# Side-chain edits in a minibinder against PTS lactose/cellobiose transporter subunit IIA

The target is PTS lactose/cellobiose transporter subunit IIA from Erysipelotrichaceae: MTKDELDMVSFGIIADAGDGKSYAFDALSAARKGDFGSCEALLAKARAAIEKGRRAQTDLLFAEMNGEHHEVNVLLVHSQDHLMDAMQTMDLVTELIVQIKEQKKLEKRVEELERRIEK

The starting design is a 92-residue minibinder: SEKLRRALYWALRNANYSGMSAEEAIRYGAAYAVSQDVSGEEAVRVAKEVLAELEEEGYGELIDVSGFDFDEFREEVERKREEYERRKAAAQ

The two are predicted to dock like this:
Amino acid sequence: MTKDELDMVSFGIIADAGDGKSYAFDALSAARKGDFGSCEALLAKARAAIEKGRRAQTDLLFAEMNGEHHEVNVLLVHSQDHLMDAMQTMDLVTELIVQIKEQKKLEKRVEELERRIEK
Amino acid sequence: SEKLRRALYWALRNANYSGMSAEEAIRYGAAYAVSQDVSGEEAVRVAKEVLAELEEEGYGELIDVSGFDFDEFREEVERKREEYERRKAAAQ
């Protein structure tokens, strides 16, 4: 693998990770508005983008295991940071969306109780 | 290209945390621009648009490109394109 080919793959991972983060935050925003249909579609897009970046990372690892020793450069290290950051973002956003759903369930129960009291 | 734009955005936004200068981040994008069939002139335009966006978002204090030679970057993209085309022709 040439240095340019390594840079192409590394920059591609940065783009895929960025897409994943963007979709994850968009899903969180949709959940806050109560639009859980859009939320689930955006989460699926986030997972797909992160998986694409993860597969590219795995391909680099596979090349190394087959004796293609690549010099580690700053861009390669940076691409791994972006991928890990996107994966952690996805985990956190997923937990936040669970809490938003529980909060909205509680809000509905409070509203129902308030209606019963006024009757 | 939209892919080049997104890659540059994230690379530049987080360069300081990775120990990579903003100038290095842009230079690393040259090979990627070729892979996305983006001309040197377009790559310069995209890089400048990303820098302006990051400045507007408040990241300008972390991004220093005052010494960056955008003409040299444009030429580097075109040199890498010529090399890519030579390798492609030789591999037929």

The site is largely helical. Binder helices 1 and 2 meet a nonpolar surface formed by target M8, F11, G12 and A15, and the loop between them reaches target V74 and H78. Charged residues, including target D4, D19 and K52, border this surface.

All structures and effects described here come from computation, not from experiment. Each mutant is compared with the parent sequence, the best design so far, and its edits are carried forward only if it does better.

## Y28->W + Y32->I

This mutant is predicted to bind more loosely than the parent sequence. In helix 2, binder Y28 rests on target D7, F11 and L75, and binder Y32 on target M8, F11 and G12. A larger ring and a shorter, branched side chain may fit these surfaces poorly, though the mutant has no reliable pose to confirm it.

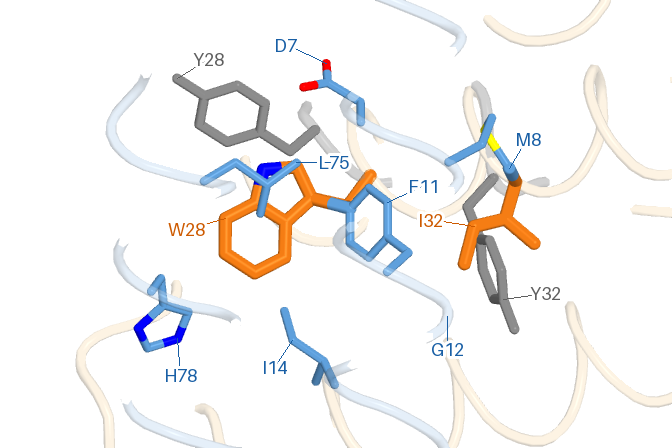
Y28->W + Y32->I near target D7, M8, F11 and L75, with old side chains gray, new ones orange and target residues blue. Each close-up shows one of several predicted models, with close polar atoms joined by dashes; the text counts only contacts that most of the models share.

## A7->I + A15->L

Computationally, the binder carrying A7->I + A15->L binds less favorably than the parent sequence. In helix 1, binder A7 sits against target F11 and A15, while binder A15 only grazes target H78. The mutant cannot be placed with confidence, perhaps because the added bulk holds the helices apart.

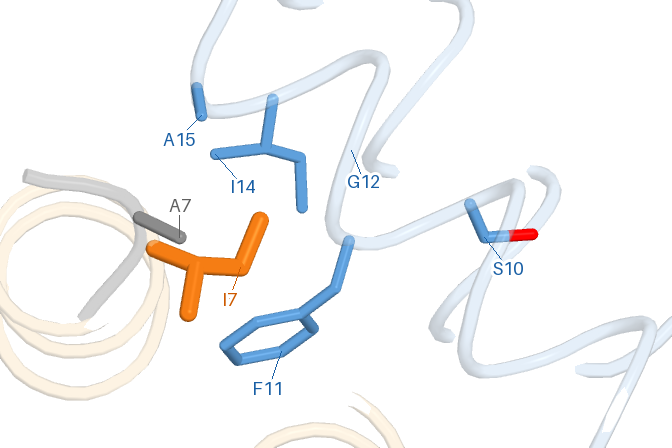
A7->I, superimposed on the parent's pose, beside target F11, I14 and A15.

## K3->D + K80->E

For this mutant, the predicted affinity declines. Binder K3 in helix 1 lies near the like-charged target K52, and binder K80 in helix 4 forms a salt bridge with target D4. The new pose is uncertain, but reversing both charges could ease repulsion at position 3 while creating it at position 80.

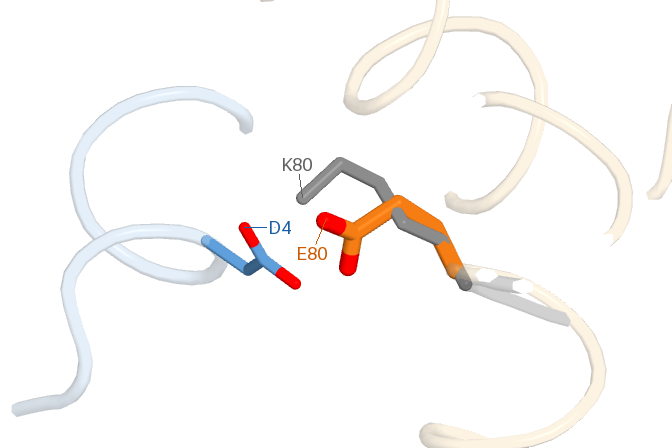
K80->E, superimposed on the parent's pose, beside target D4.

## K3->H + K80->R

K3->H + K80->R is predicted to weaken binding. Histidine should reduce the positive charge near target K52, and arginine could in principle keep the salt bridge to target D4, yet no dependable pose emerges. Side-chain shape or reach may therefore matter alongside charge.

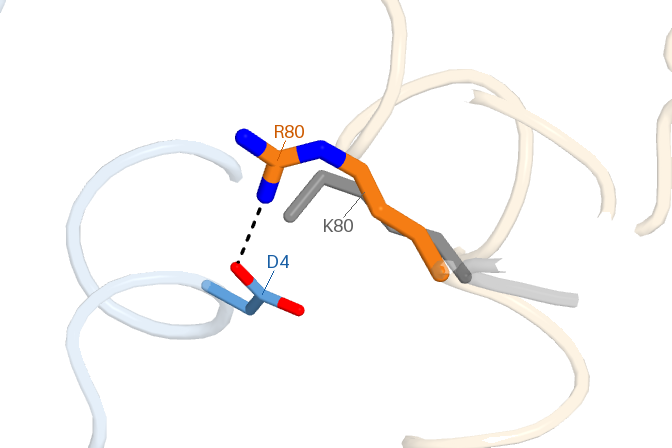
K80->R beside target D4.

## L8->I + W10->Y

The expected outcome is looser binding than in the parent sequence. In helix 1, binder L8 touches target F11, and binder W10 covers target G18, K21 and H82. The mutant's contacts are unresolved, but earlier branching at position 8 or a smaller ring at position 10 could spoil this fit.

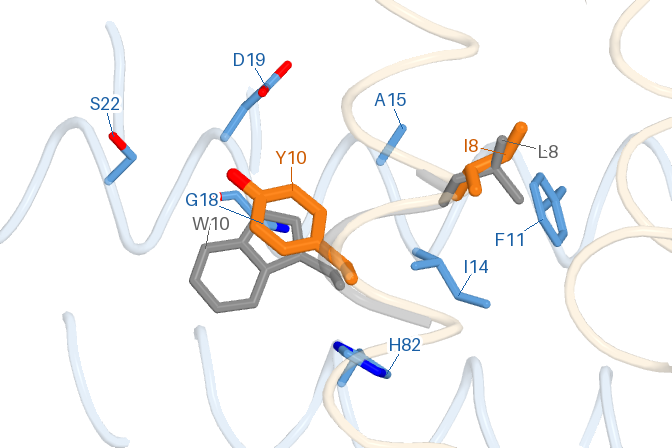
L8->I + W10->Y near target F11, G18, S22 and H82.

## M20->L + S35->W

In the computation, this mutant compares unfavorably with the parent sequence. Binder M20 reaches from the loop to target V74 and H78, and binder S35 in helix 2 meets target M8. Leucine may be too short or tryptophan too bulky, although there is no trustworthy pose to show either.

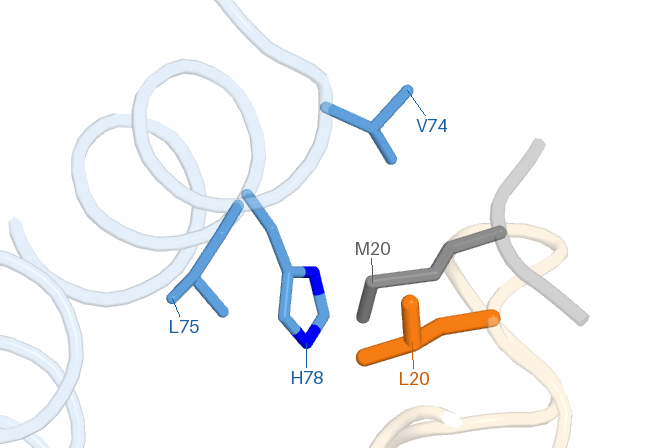
M20->L near target V74, L75 and H78.

## A11->F + M20->F

Predicted affinity improves for this mutant, which becomes the parent sequence. Binder A11 in helix 1 touches only target F11, whereas phenylalanine also reaches target I14, L75 and H78. Binder F20 keeps the loop's contacts with target V74 and H78.

Elsewhere, binder A7 gains target I14, and binder W10 forms hydrogen bonds to target S22 and the G18 backbone. Binder N14 loses its packing against target H82, and binder S18 its packing and hydrogen bond with target H78. Greater nonpolar burial plausibly outweighs these losses, but neither edit can be credited alone.

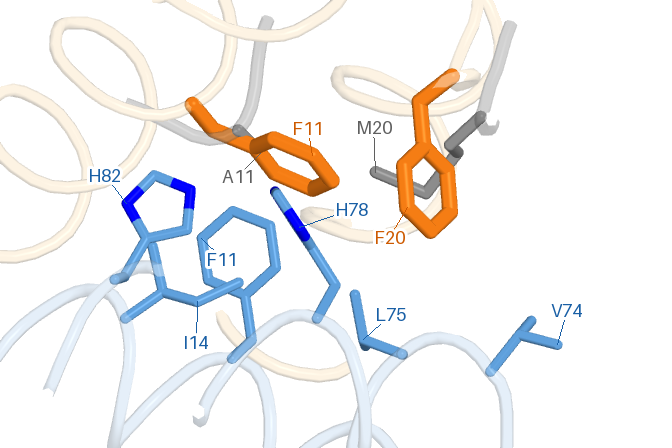
A11->F + M20->F among target F11, I14, V74, L75 and H78.

## K3->Y + A31->G

These edits greatly weaken predicted binding. In the new parent, binder K3 forms salt bridges with target D16 and D19, which tyrosine cannot do. Glycine removes the methyl group that binder A31 sets against target M8 and may destabilize helix 2. Either change could explain why the mutant finds no convincing pose.

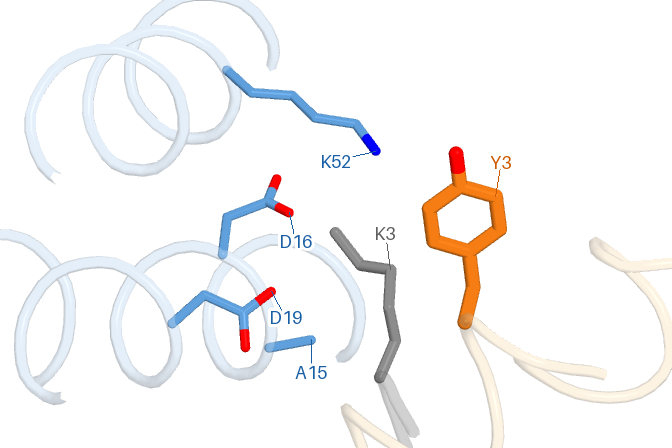
K3->Y near target A15, D16, D19 and K52.

## F20->L + A43->F

This mutant is modelled as a far looser binder than the parent sequence. It gives up the binder ring that lies on target V74 and H78, and enlarges binder A43, a helix 3 residue with no persistent target contact. Its placement is uncertain, and both lost loop packing and crowding within the binder are possible causes.

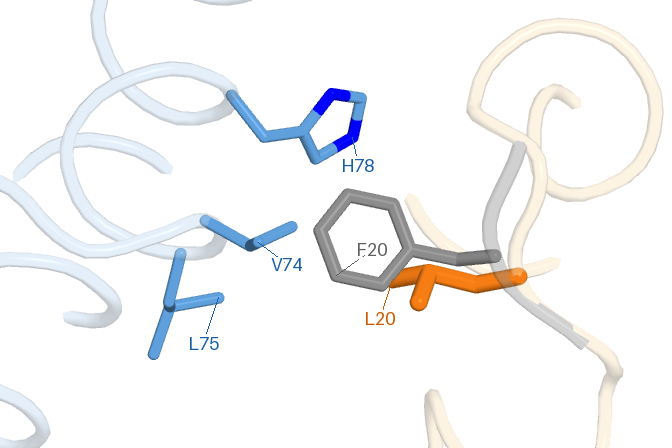
F20->L near target V74, L75 and H78.

## S18->D + Y28->L

Computationally, the binder carrying S18->D + Y28->L binds less well than the parent sequence. In helix 1, binder S18 only brushes target H78, whereas aspartate packs against it and forms a hydrogen bond. Binder L28 retains target F11 and L75 but loses the tyrosine's contact with target D7. Losing the ring, or partly burying a charge, may cost more than the new bond returns.

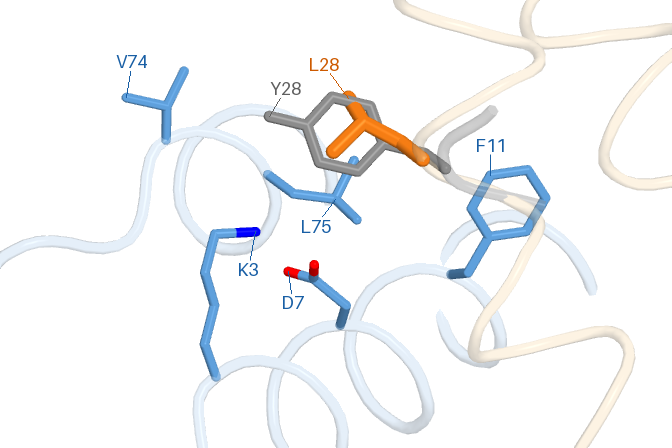
Y28->L near target D7, F11 and L75.

## K3->W + E83->Y

For this mutant, the computed affinity falls sharply. Replacing binder E83 in helix 4 removes a like charge near target D4, but replacing binder K3 forfeits the salt bridges to target D16 and D19. That loss may dominate, though the mutant's own contacts cannot be established.

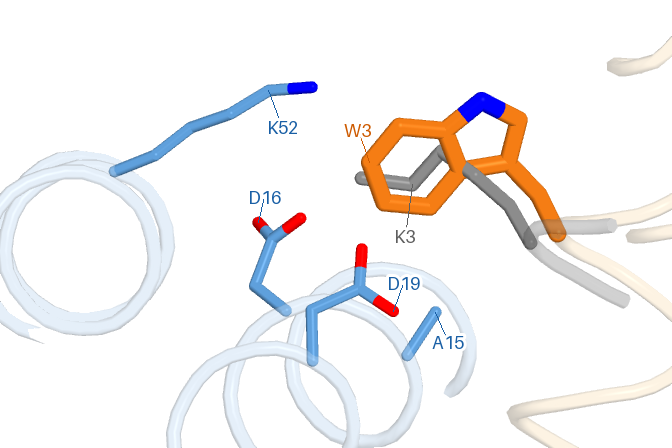
K3->W near target A15, D16, D19 and K52.

## R6->N + N14->D

R6->N + N14->D improves predicted binding, and both helix 1 edits enter the parent sequence. Binder R6 packs against target D19 and forms a salt bridge with it, while asparagine makes a hydrogen bond instead. Binder N14 scarcely meets target K21 and H82, and aspartate there lies near the like-charged target D85. These contacts do not explain the gain.

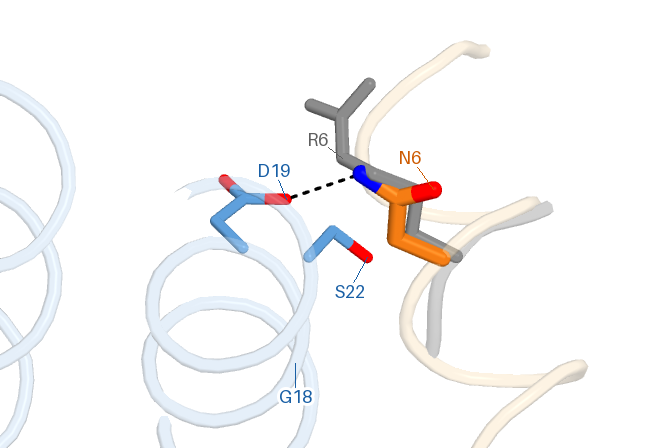
R6->N near target G18, D19 and S22.

## K3->T + Y32->Q

The prediction is much looser binding than in the parent sequence. Threonine cannot reproduce the salt bridges from binder K3 to target D16 and D19, and glutamine replaces the binder ring that now covers target F11, G12 and A15. No reliable pose results, and either loss could be responsible.

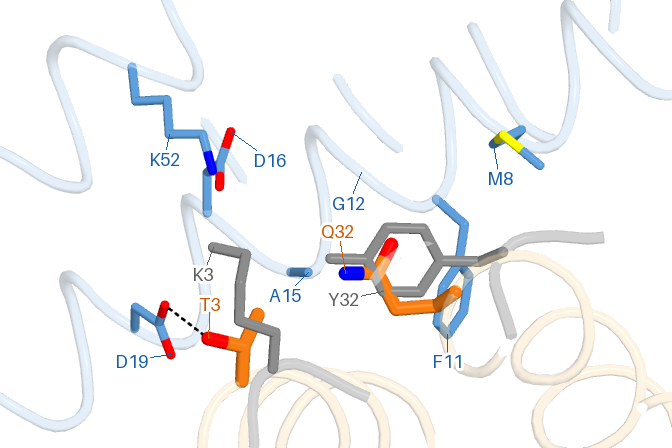
K3->T + Y32->Q near target F11, G12, A15, D16 and D19.

## N6->R + F20->L

As modelled, this mutant binds far less favorably than the parent sequence. Binder R6 restores the salt bridge to target D19, but binder L20 loses target H78 and hardly reaches target V74. Binder S18 gains packing against target H78, while binder A7 loses target I14. Leucine at position 20 is a plausible cause, since it also appears in earlier losing mutants, though never alone.

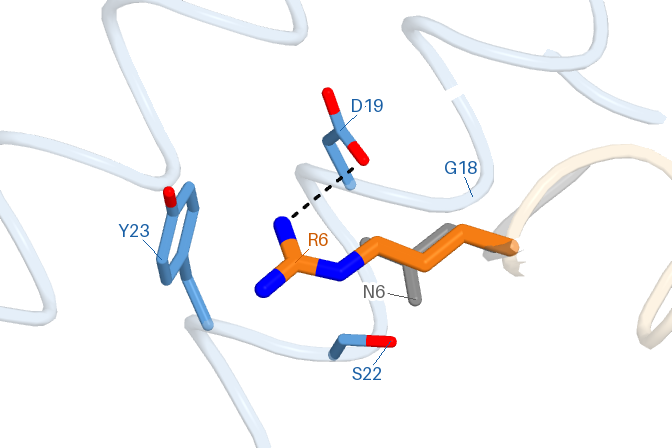
N6->R near target G18, D19, S22 and Y23.

## W10->E + K80->Y

Predicted affinity drops steeply for this mutant. Binder W10 lies across target G18, K21 and F25 and hydrogen-bonds to target S22 and the G18 backbone, while binder K80 pairs with target D4. The new arrangement is unresolved, but glutamate presumably cannot replace the broad ring, nor tyrosine the charge.

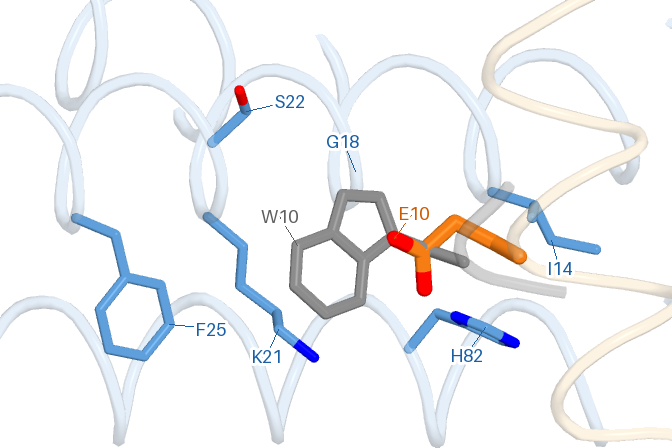
W10->E near target G18, K21, S22 and F25.

## L4->Y + W10->F

L4->Y + W10->F is expected to weaken binding. Binder F10 still meets target G18 and K21, but loses target F25 and the hydrogen bonds made by tryptophan. In helix 1, binder L4 grazes target F11, whereas tyrosine makes no lasting contact, and binder L8 also leaves target F11. Renewed packing and hydrogen bonding between binder S18 and target H78 apparently fail to compensate.

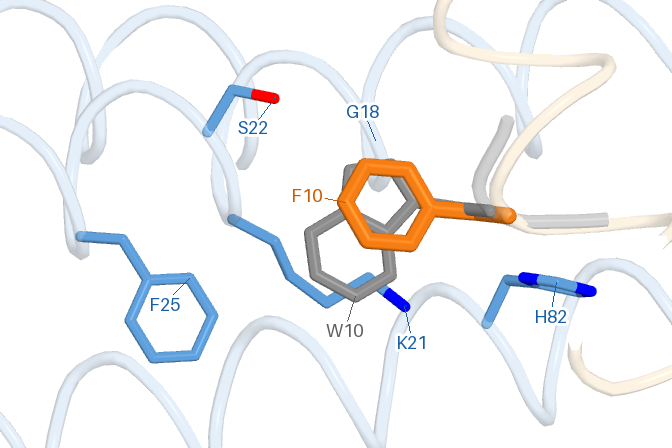
W10->F near target G18, K21, S22 and F25.

## A47->S + V50->A

This mutant is predicted to bind more tightly than the parent sequence and replaces it. Neither helix 3 position holds a stable contact with the target, before or after. Elsewhere, binder L4 settles against target F11, and binder N6 gains hydrogen bonds to target S22 and the G18 backbone. Binder D14 is no longer close to target D85, and binder A7 loses target I14. The effect seems indirect, perhaps a shift in how helix 1 sits.

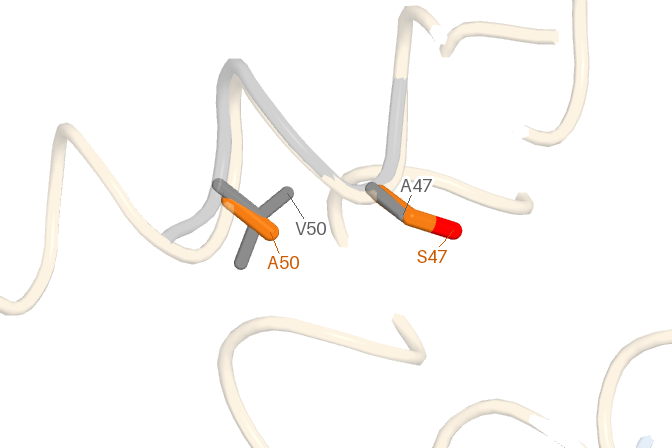
A47->S + V50->A, with no target residue near enough to be drawn.

## F11->V + K80->M

Computationally, the binder carrying F11->V + K80->M binds much less favorably than the parent sequence. Binder V11 keeps target F11 and I14 but falls short of target L75 and H78, and binder M80 only skims target D4, without a salt bridge. Binder F20 picks up target L75, while binder L4 and V34 lose target F11 and M8, respectively. Reduced packing and lost charge pairing may both contribute.

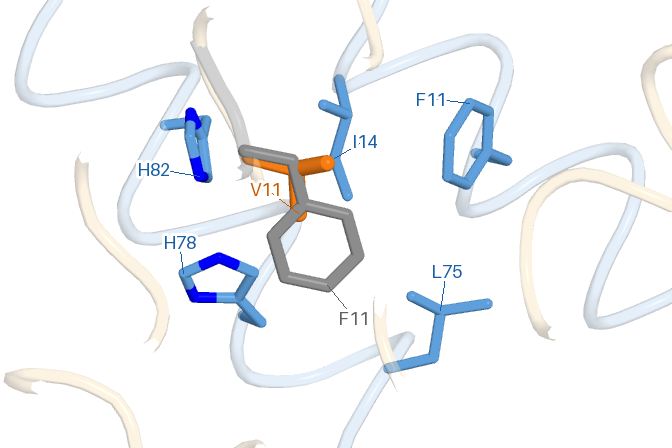
Binder F11->V near target F11, I14, L75 and H78.

## R6->N + A11->F + N14->D + M20->F + A47->S + V50->A

The best design overall carries these edits: SEKLRNALYWFLRDANYSGFSAEEAIRYGAAYAVSQDVSGEEAVRVSKEALAELEEEGYGELIDVSGFDFDEFREEVERKREEYERRKAAAQ

It is predicted to bind far better than the starting design, and its interface is modelled with confidence.

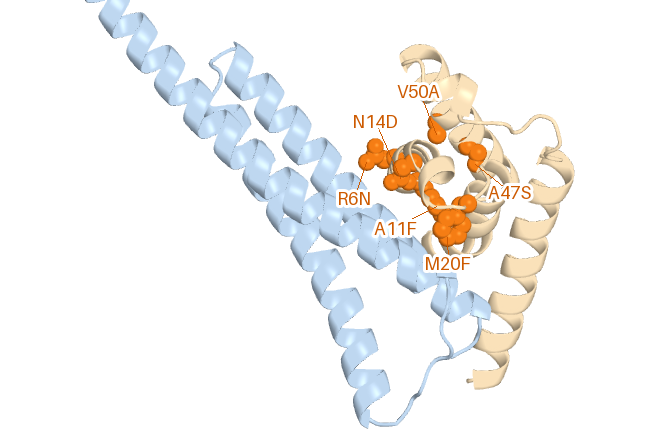
The whole final complex, with the target pale blue, the binder pale orange and side chains that differ from the start as orange spheres.

The predictions favor a nonpolar core around target F11, built from binder L4, A7, L8, F11, Y28 and Y32. Phenylalanines at binder positions 11 and 20, introduced together, cover target I14, V74, L75 and H78, while binder A31, V34, S35 and Y84 surround target M8. Tryptophan appears to suit binder position 10 because it combines broad packing over target G18, K21 and F25 with hydrogen bonding.

At the edges, the predictions favor lysine at binder position 3, facing target D16 and D19, and at position 80, facing target D4. Binder position 6 can do without a charge, with asparagine bonding to target S22 and the G18 backbone. Changes away from the interface, as in helix 3, can also help.

The predictions disfavor mutants that replace either lysine, shrink the interface aromatics, put leucine at binder position 20, or add bulk at binder positions 7 and 35. Because every edit comes paired with another, each of these single-position preferences remains an inference.